Fitting a minibinder to an endolysin

The surface this minibinder covers on its endolysin target is mostly helical, with small and hydrophobic side chains bordered by polar residues and loops. Every structure and binding outcome here is a computer prediction, not a measurement.

Target sequence: MLSNKIKAALAGSSLLGASLFAVIESNEGLSLTAYKDSAGVPTICYGETKGVKMGQKATLSQCQAMLIQSAGEHAKALDGLPMHLTDVQLLGAIDLTYNIGVSGFKNSTVKRKLMQGDNKGAAQAVLAWRYITVKGKKYDCSVKANKVCYGLWKRRVWESQAIGNEFKSMQAAVAAMPK

Starting binder: GLTKEQREQRKATKNFVLDLLSLQERVEKQREDEKAGKAPISVEEFARAELAAILRKYRPYLTPVMKEQAARFRRSVTNLTSEELKRFIEEALR

Predicted structure:
Amino acid sequence: MLSNKIKAALAGSSLLGASLFAVIESNEGLSLTAYKDSAGVPTICYGETKGVKMGQKATLSQCQAMLIQSAGEHAKALDGLPMHLTDVQLLGAIDLTYNIGVSGFKNSTVKRKLMQGDNKGAAQAVLAWRYITVKGKKYDCSVKANKVCYGLWKRRVWESQAIGNEFKSMQAAVAAMPK
Amino acid sequence: GLTKEQREQRKATKNFVLDLLSLQERVEKQREDEKAGKAPISVEEFARAELAAILRKYRPYLTPVMKEQAARFRRSVTNLTSEELKRFIEEALR
Repeated sequence: MLSNKIKAALAGSSLLGASLFAVIESNEGLSLTAYKDSAGVPTICYGETKGVKMGQKATLSQCQAMLIQSAGEHAKALDGLPMHLTDVQLLGAIDLTYNIGVSGFKNSTVKRKLMQGDNKGAAQAVLAWRYITVKGKKYDCSVKANKVCYGLWKRRVWESQAIGNEFKSMQAAVAAMPK
Repeated sequence: GLTKEQREQRKATKNFVLDLLSLQERVEKQREDEKAGKAPISVEEFARAELAAILRKYRPYLTPVMKEQAARFRRSVTNLTSEELKRFIEEALR
């Protein structure tokens, strides 16, 4: 099970866990106090919602520990994928899953293509996850003029490259992350 | 958004991981050289010294998660007890 590999990496001696942590932390906002997201859900830290109550506070250290736990839980979405996926592909798949959710990834064309061994098809399918709704308006984040969410598109391009195995190493992948 | 201090911390966290990834490659080369009889110091001595330097480089930014990442990296090279790893971190940052 890939989820066991990823949980072990987050807890153990491999740098996959450290790289996963750095990637998600770079792509997520941070709040040390609970707030309501756009759907009214109490949220804290790097977008954590499980068990979060309004008025809750956390330290940076607590948020980082919560991120590690949450990344391990999101890794369950990858179960059923081939065990020979590279660490770079896992990095991209987990980052995508953290952003679109476990259910979103489980039911995605991205996951189906990876199960079929079609890395190029999976990489292309990541790029479909480029729309958001803000105050009732739908935006195509791939359009640079849509500055409200163009950063999401840059994130998708990077995830697409990782899932497609386009980076030569974990170091190259982490270094190439959008600013 | 992030405060200035949070942005600096995030950058340090990323660069710390990049330095660990680079060190992993150098450790792998050091291990090959040791097996070939070409290394002047052991892979354990090399990793210990290089990791201590990385810890000092990032001293103002180290969180418990970052210290744990370093400890786990050190354990991947040499099987140390939790107490030995704690002592290593403390001595590197002394």

The binder meets the target mainly through its first and third helices. Each variant is made from, and compared with, the best design so far, called the working design.

True or false: Q9G, L18F and Q69R together boost affinity. False; predicted affinity falls sharply, and no reliable pose emerges. Binder Gln9 originally rests on target Leu60, Leu18 on target Gln171, Val174 and Ala175, and Gln69 on target Ala18. Lost packing, extra bulk or new charge could each be responsible.

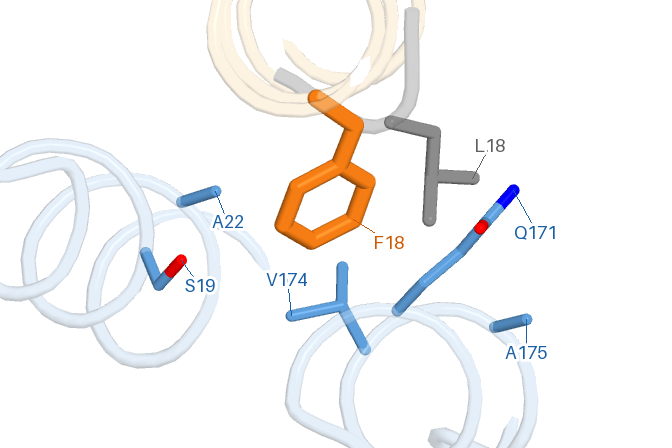
L18F overlaid on the earlier pose near target Gln171, Val174 and Ala175, with the old side chain gray, the new orange and the target blue. Dashes in these pictures mark polar contacts in a single prediction; only those that persist from model to model count as bonds in the text.

How does K14R affect recognition of the target? Predicted recognition looks essentially the same. Binder position 14 trades packing on target Val174 for packing and a backbone hydrogen bond at target Met177. Either long, positive side chain seems acceptable, and lysine stays.

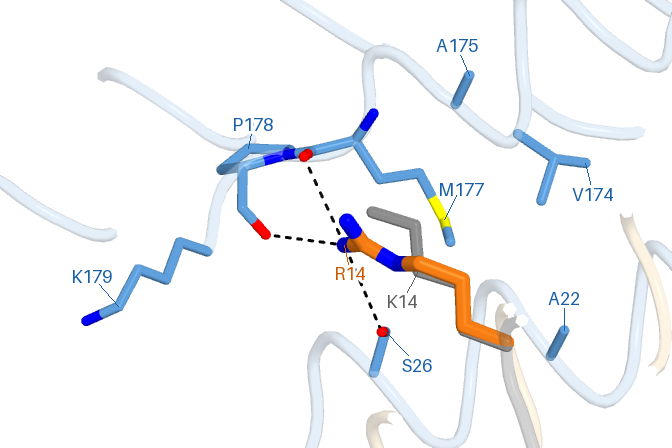
K14R near target Val174, Ala175 and Met177.

Is combining K14N, L20E and Q24S enhancing, neutral or detrimental? Strongly detrimental in the prediction, which finds no dependable placement. Binder Lys14 normally covers target Val174, while Leu20 and Gln24 meet target Leu15. Shorter polar side chains and a new charge probably suit these hydrophobic partners poorly, though no swap is isolated.

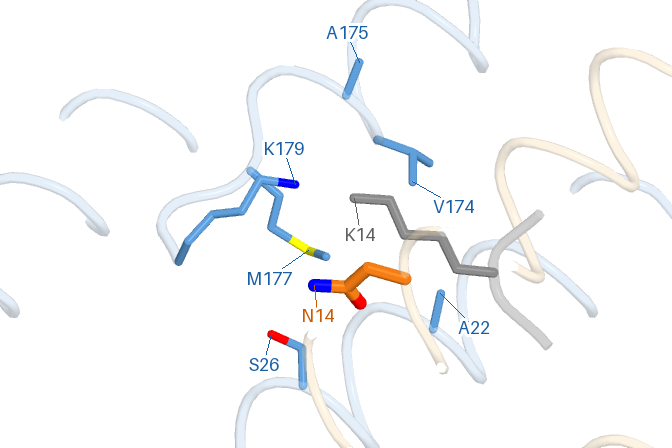
K14N near target Val174, Ala175 and Met177.

Would ordering Q9N give a better binder? No, a much worse one is predicted. The shorter asparagine still touches target Leu60, but binder Gln6 leaves target Leu30, and binder Arg10 shifts its hydrogen bond from target Ser26 to Glu25. Asparagine's poorer fit in helices may matter; these small rearrangements hardly explain so large a loss.

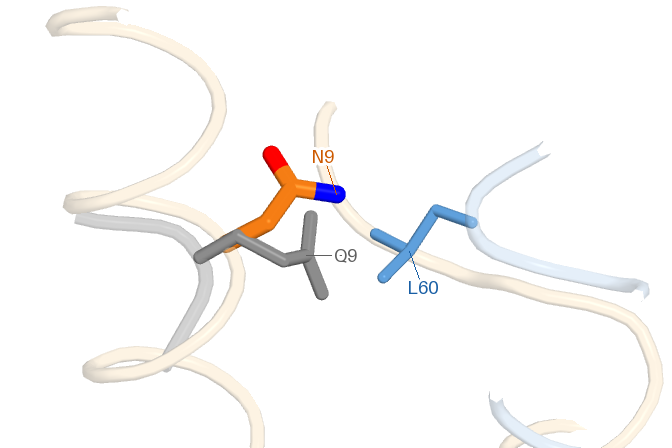
Q9N beside target Leu60.

Is S22E an improvement or a regression? Neither; its modelled binding is on par. Serine and glutamate both merely graze target Gln171, so the added charge probably has little to act on. Serine stays.

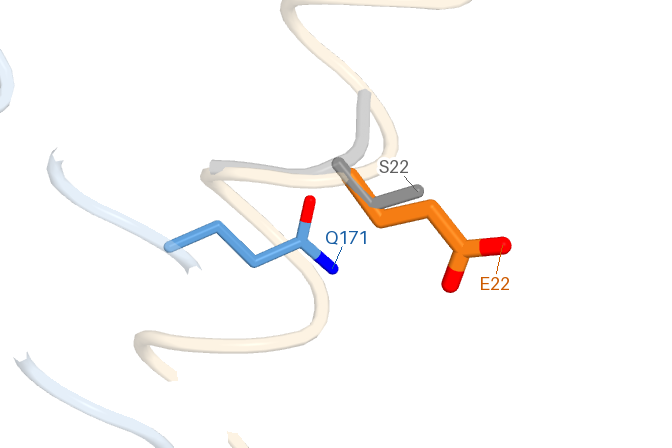
S22E beside target Gln171.

Do Q9Y, L18M and L21Q together tend to improve or spoil binding? They are predicted to spoil it badly, leaving no trustworthy pose. In the working design, binder Leu21 bridges target Leu15, Met170, Gln171 and Val174. A polar amide in that largely greasy pocket is a plausible culprit, but the binder residues facing target Leu60 and Ala175 change too.

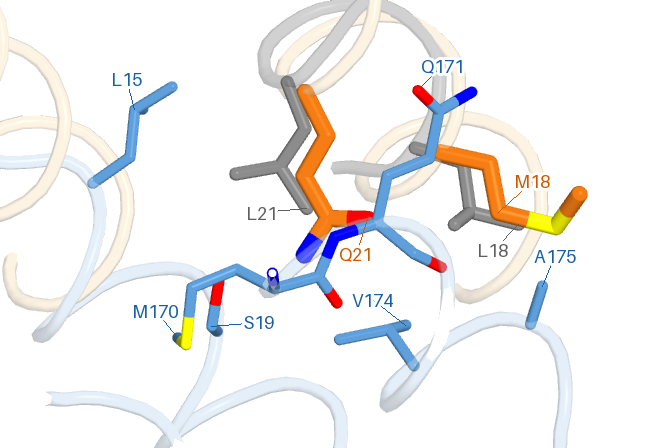
L18M and L21Q overlaid on the earlier pose near target Leu15, Met170 and Val174.

True or false: L18D raises affinity. False; computed affinity drops steeply. Binder Leu18 sits against target Gln171, Val174 and Ala175, whereas aspartate only brushes the last two. A short, charged side chain likely leaves this patch uncovered, and new backbone hydrogen bonds from binder Arg10 and Lys14 do not compensate.

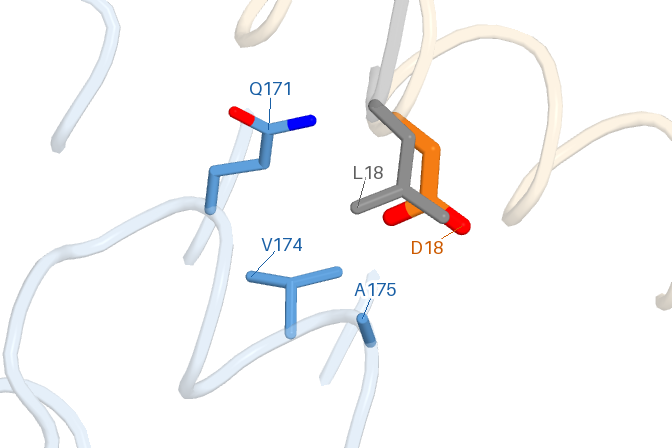
L18D beside target Gln171, Val174 and Ala175.

What do T63Q, E68K and Q69M together do to recognition? Predicted recognition improves, and this becomes the working design. Binder Met69 keeps glutamine's contact with target Ala18 and adds target Phe21, a natural partner for a flexible hydrophobic chain. Binder Lys68 skims target Ser13 and Gln64, where glutamate had no steady contact. Binder position 63 gives up its hydrogen bond to target Gln64, and the start of the binder loosens from target Leu30 and Leu60. Methionine offers an appealing explanation, but the credit belongs to the set.

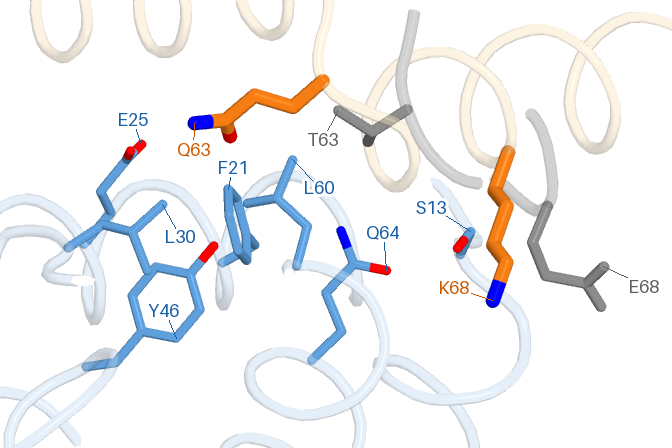
T63Q and E68K near target Ser13, Phe21, Leu60 and Gln64.

Would you class K11E as enhancing, neutral or detrimental? Severely detrimental, by prediction, with no convincing bound arrangement. Binder Lys11 has no steady target contact, so contacts do not explain this. Reversing the charge might disturb the binder's own helix or its longer-range electrostatics.

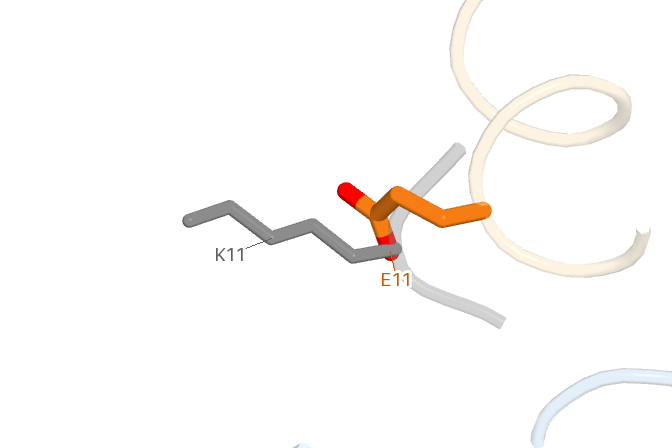
K11E, with no target residue close enough to draw.

Would L21A, Q24P and F73Q together give a better binder? No; expected binding is far worse, and the pose is unresolved. All three original binder residues touch target Leu15. Alanine removes bulk, proline can break a helix and glutamine replaces an aromatic ring, so any of them could undermine that cluster.

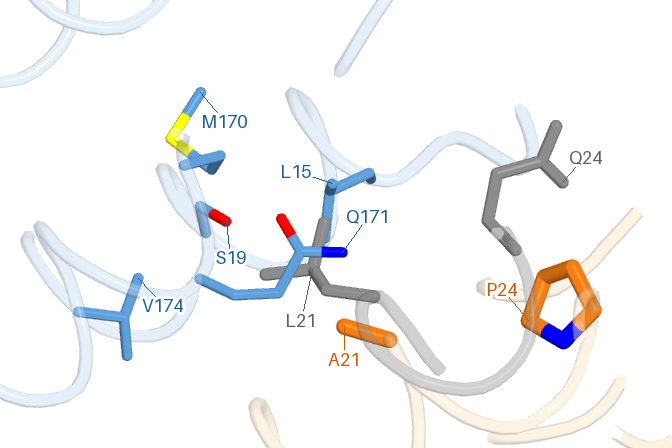
L21A and Q24P near target Leu15, Met170 and Val174.

Is R72K a step forward or back? A large step back in predicted binding, without a credible pose. Binder Arg72 lies against target Ser13 in the working design and hydrogen-bonds to nearby target backbone in the starting one. Lysine keeps the charge, suggesting that arginine's reach or broad, hydrogen-bonding tip is what counts.

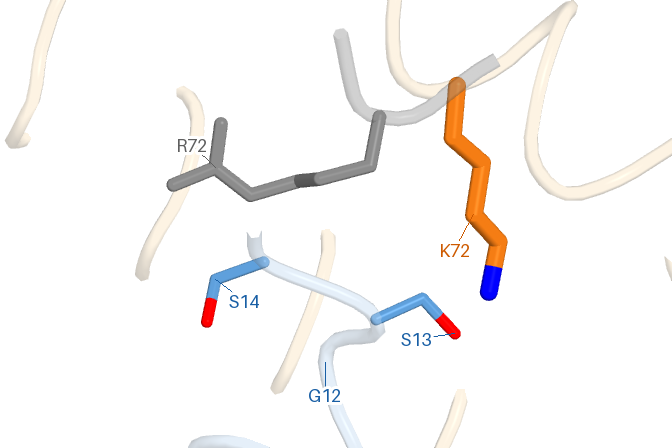
R72K overlaid on the earlier pose beside target Gly12, Ser13 and Ser14.

Does R10Q tend to help or spoil binding? It is predicted to help, and it joins the working design. Binder Arg10 hydrogen-bonds to the backbone of target Glu25 and Ser26; glutamine simply packs on Glu25. Meanwhile binder Leu2 and Gln6 regain target Leu30, and Leu2 also reaches target Gly29. The smaller, neutral side chain may let this end of the binder settle closer, even though hydrogen bonds are lost.

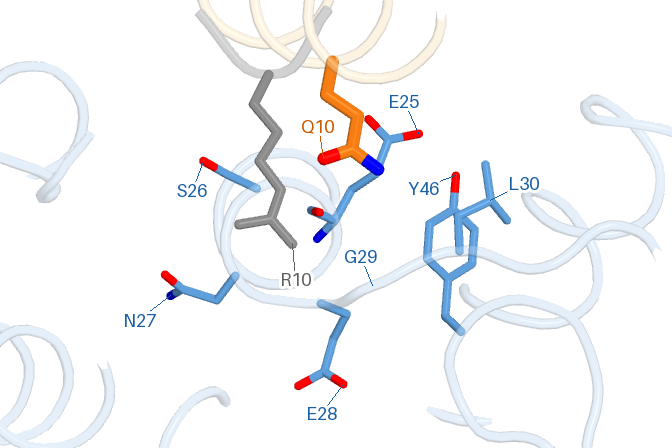
R10Q near target Glu25, Ser26, Gly29 and Leu30.

True or false: Q24I boosts affinity. False; modelled affinity plunges, and no clear pose is found. Binder Gln24 packs on target Leu15, so a hydrophobic replacement sounds reasonable. Isoleucine, however, branches close to the backbone and lacks the polar tip, and may fit this spot poorly.

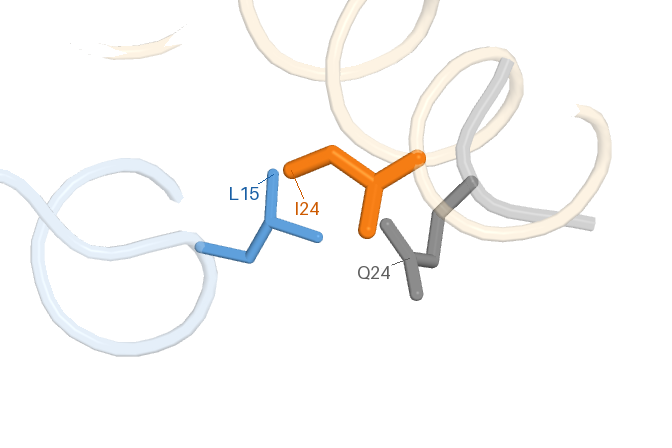
Q24I overlaid on the earlier pose beside target Leu15.

How does recognition respond to Q10R, Q63R and V65G? It suffers greatly in the prediction, and the placement becomes uncertain. The first swap undoes an earlier gain. The others alter binder Gln63, now resting on target Leu60 and Gln64, and strip away Val65, which covers target Phe21 and Gln64. Their separate costs are unknown.

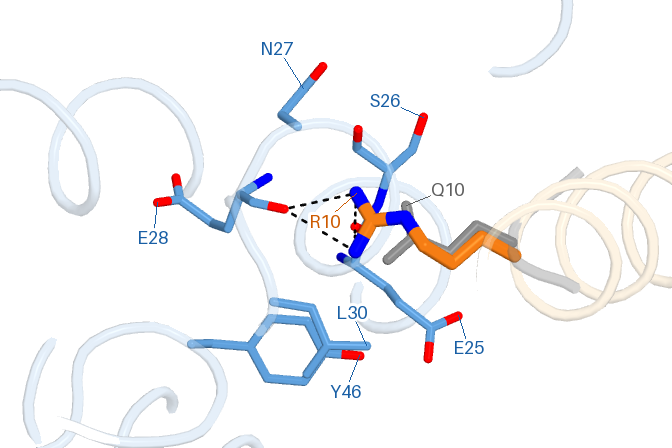
Q10R near target Glu25, Ser26 and Leu30.

Is S22R enhancing, neutral or detrimental? Neutral for computed affinity. Arginine packs on target Gln171, which serine only grazes, yet brings no clear benefit. With either charge tolerated, binder position 22 looks peripheral, and serine remains.

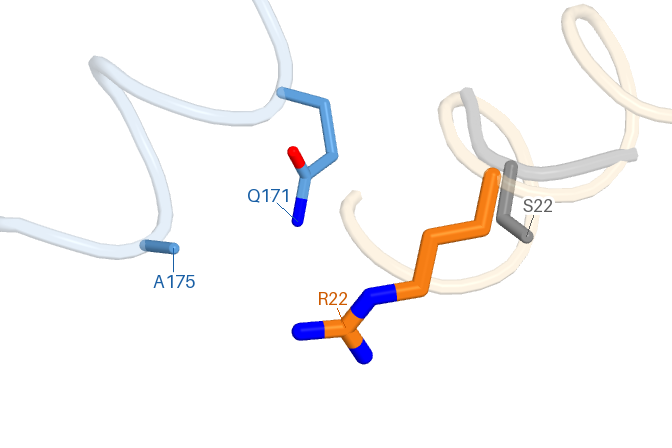
S22R near target Gln171 and Ala175.

Would ordering Q9Y, E25K and K68E yield a better binder? No, a far weaker one is predicted. Binder Tyr9 retains the contact with target Leu60, and Lys25 forms a hydrogen bond to target Gln171, which glutamate hardly reaches. However, binder positions 68 and 69 both lose target Ser13. That loss may contribute, though the three swaps cannot be separated.

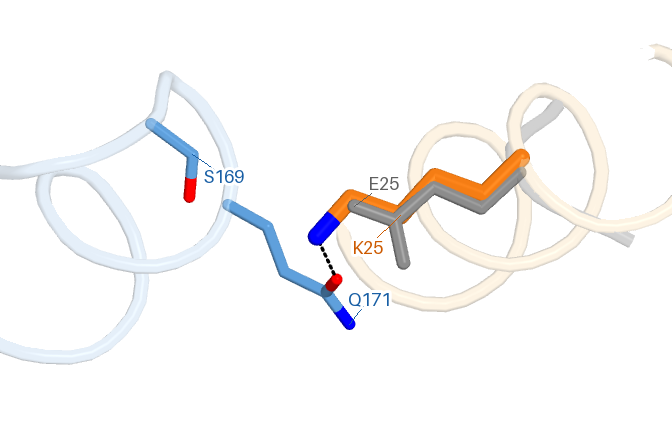
E25K beside target Ser169 and Gln171.

The overall best design carries R10Q, T63Q, E68K and Q69M. Its predicted binding is far better than the start's, and its interface is confidently modelled.

Final binder: GLTKEQREQQKATKNFVLDLLSLQERVEKQREDEKAGKAPISVEEFARAELAAILRKYRPYLQPVMKKMAARFRRSVTNLTSEELKRFIEEALR

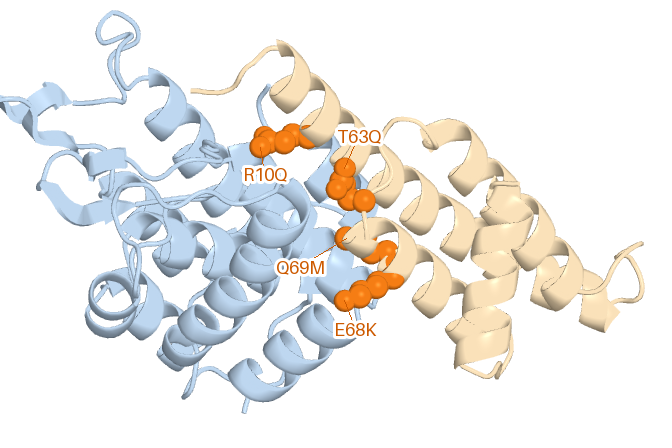
The final complex, with the target pale blue, the binder pale orange and the changed side chains as orange spheres.

The predictions favor hydrophobic cover across the middle of this site: binder Leu18 and Leu21 against the target helix bearing Val174, Val17 on target Ala18 and Ala22, Phe73 on target Leu15, and Val65 and Met69 on target Phe21. Of these, only Leu18 is tested alone. Around them, the predictions favor glutamine at binder positions 9, 10 and 24, arginine at 72, lysine at 11 and either lysine or arginine at 14. Binder Gln63 and Lys68 are supported as a set with Met69, while position 22 is permissive.

The swaps to avoid, on these predictions, put an acidic side chain at binder position 18 or 11, shorten Gln9, trade Gln24 for isoleucine or replace Arg72 with lysine. Here, keeping a charge is no guarantee of keeping predicted affinity, and an extra hydrogen bond need not improve it.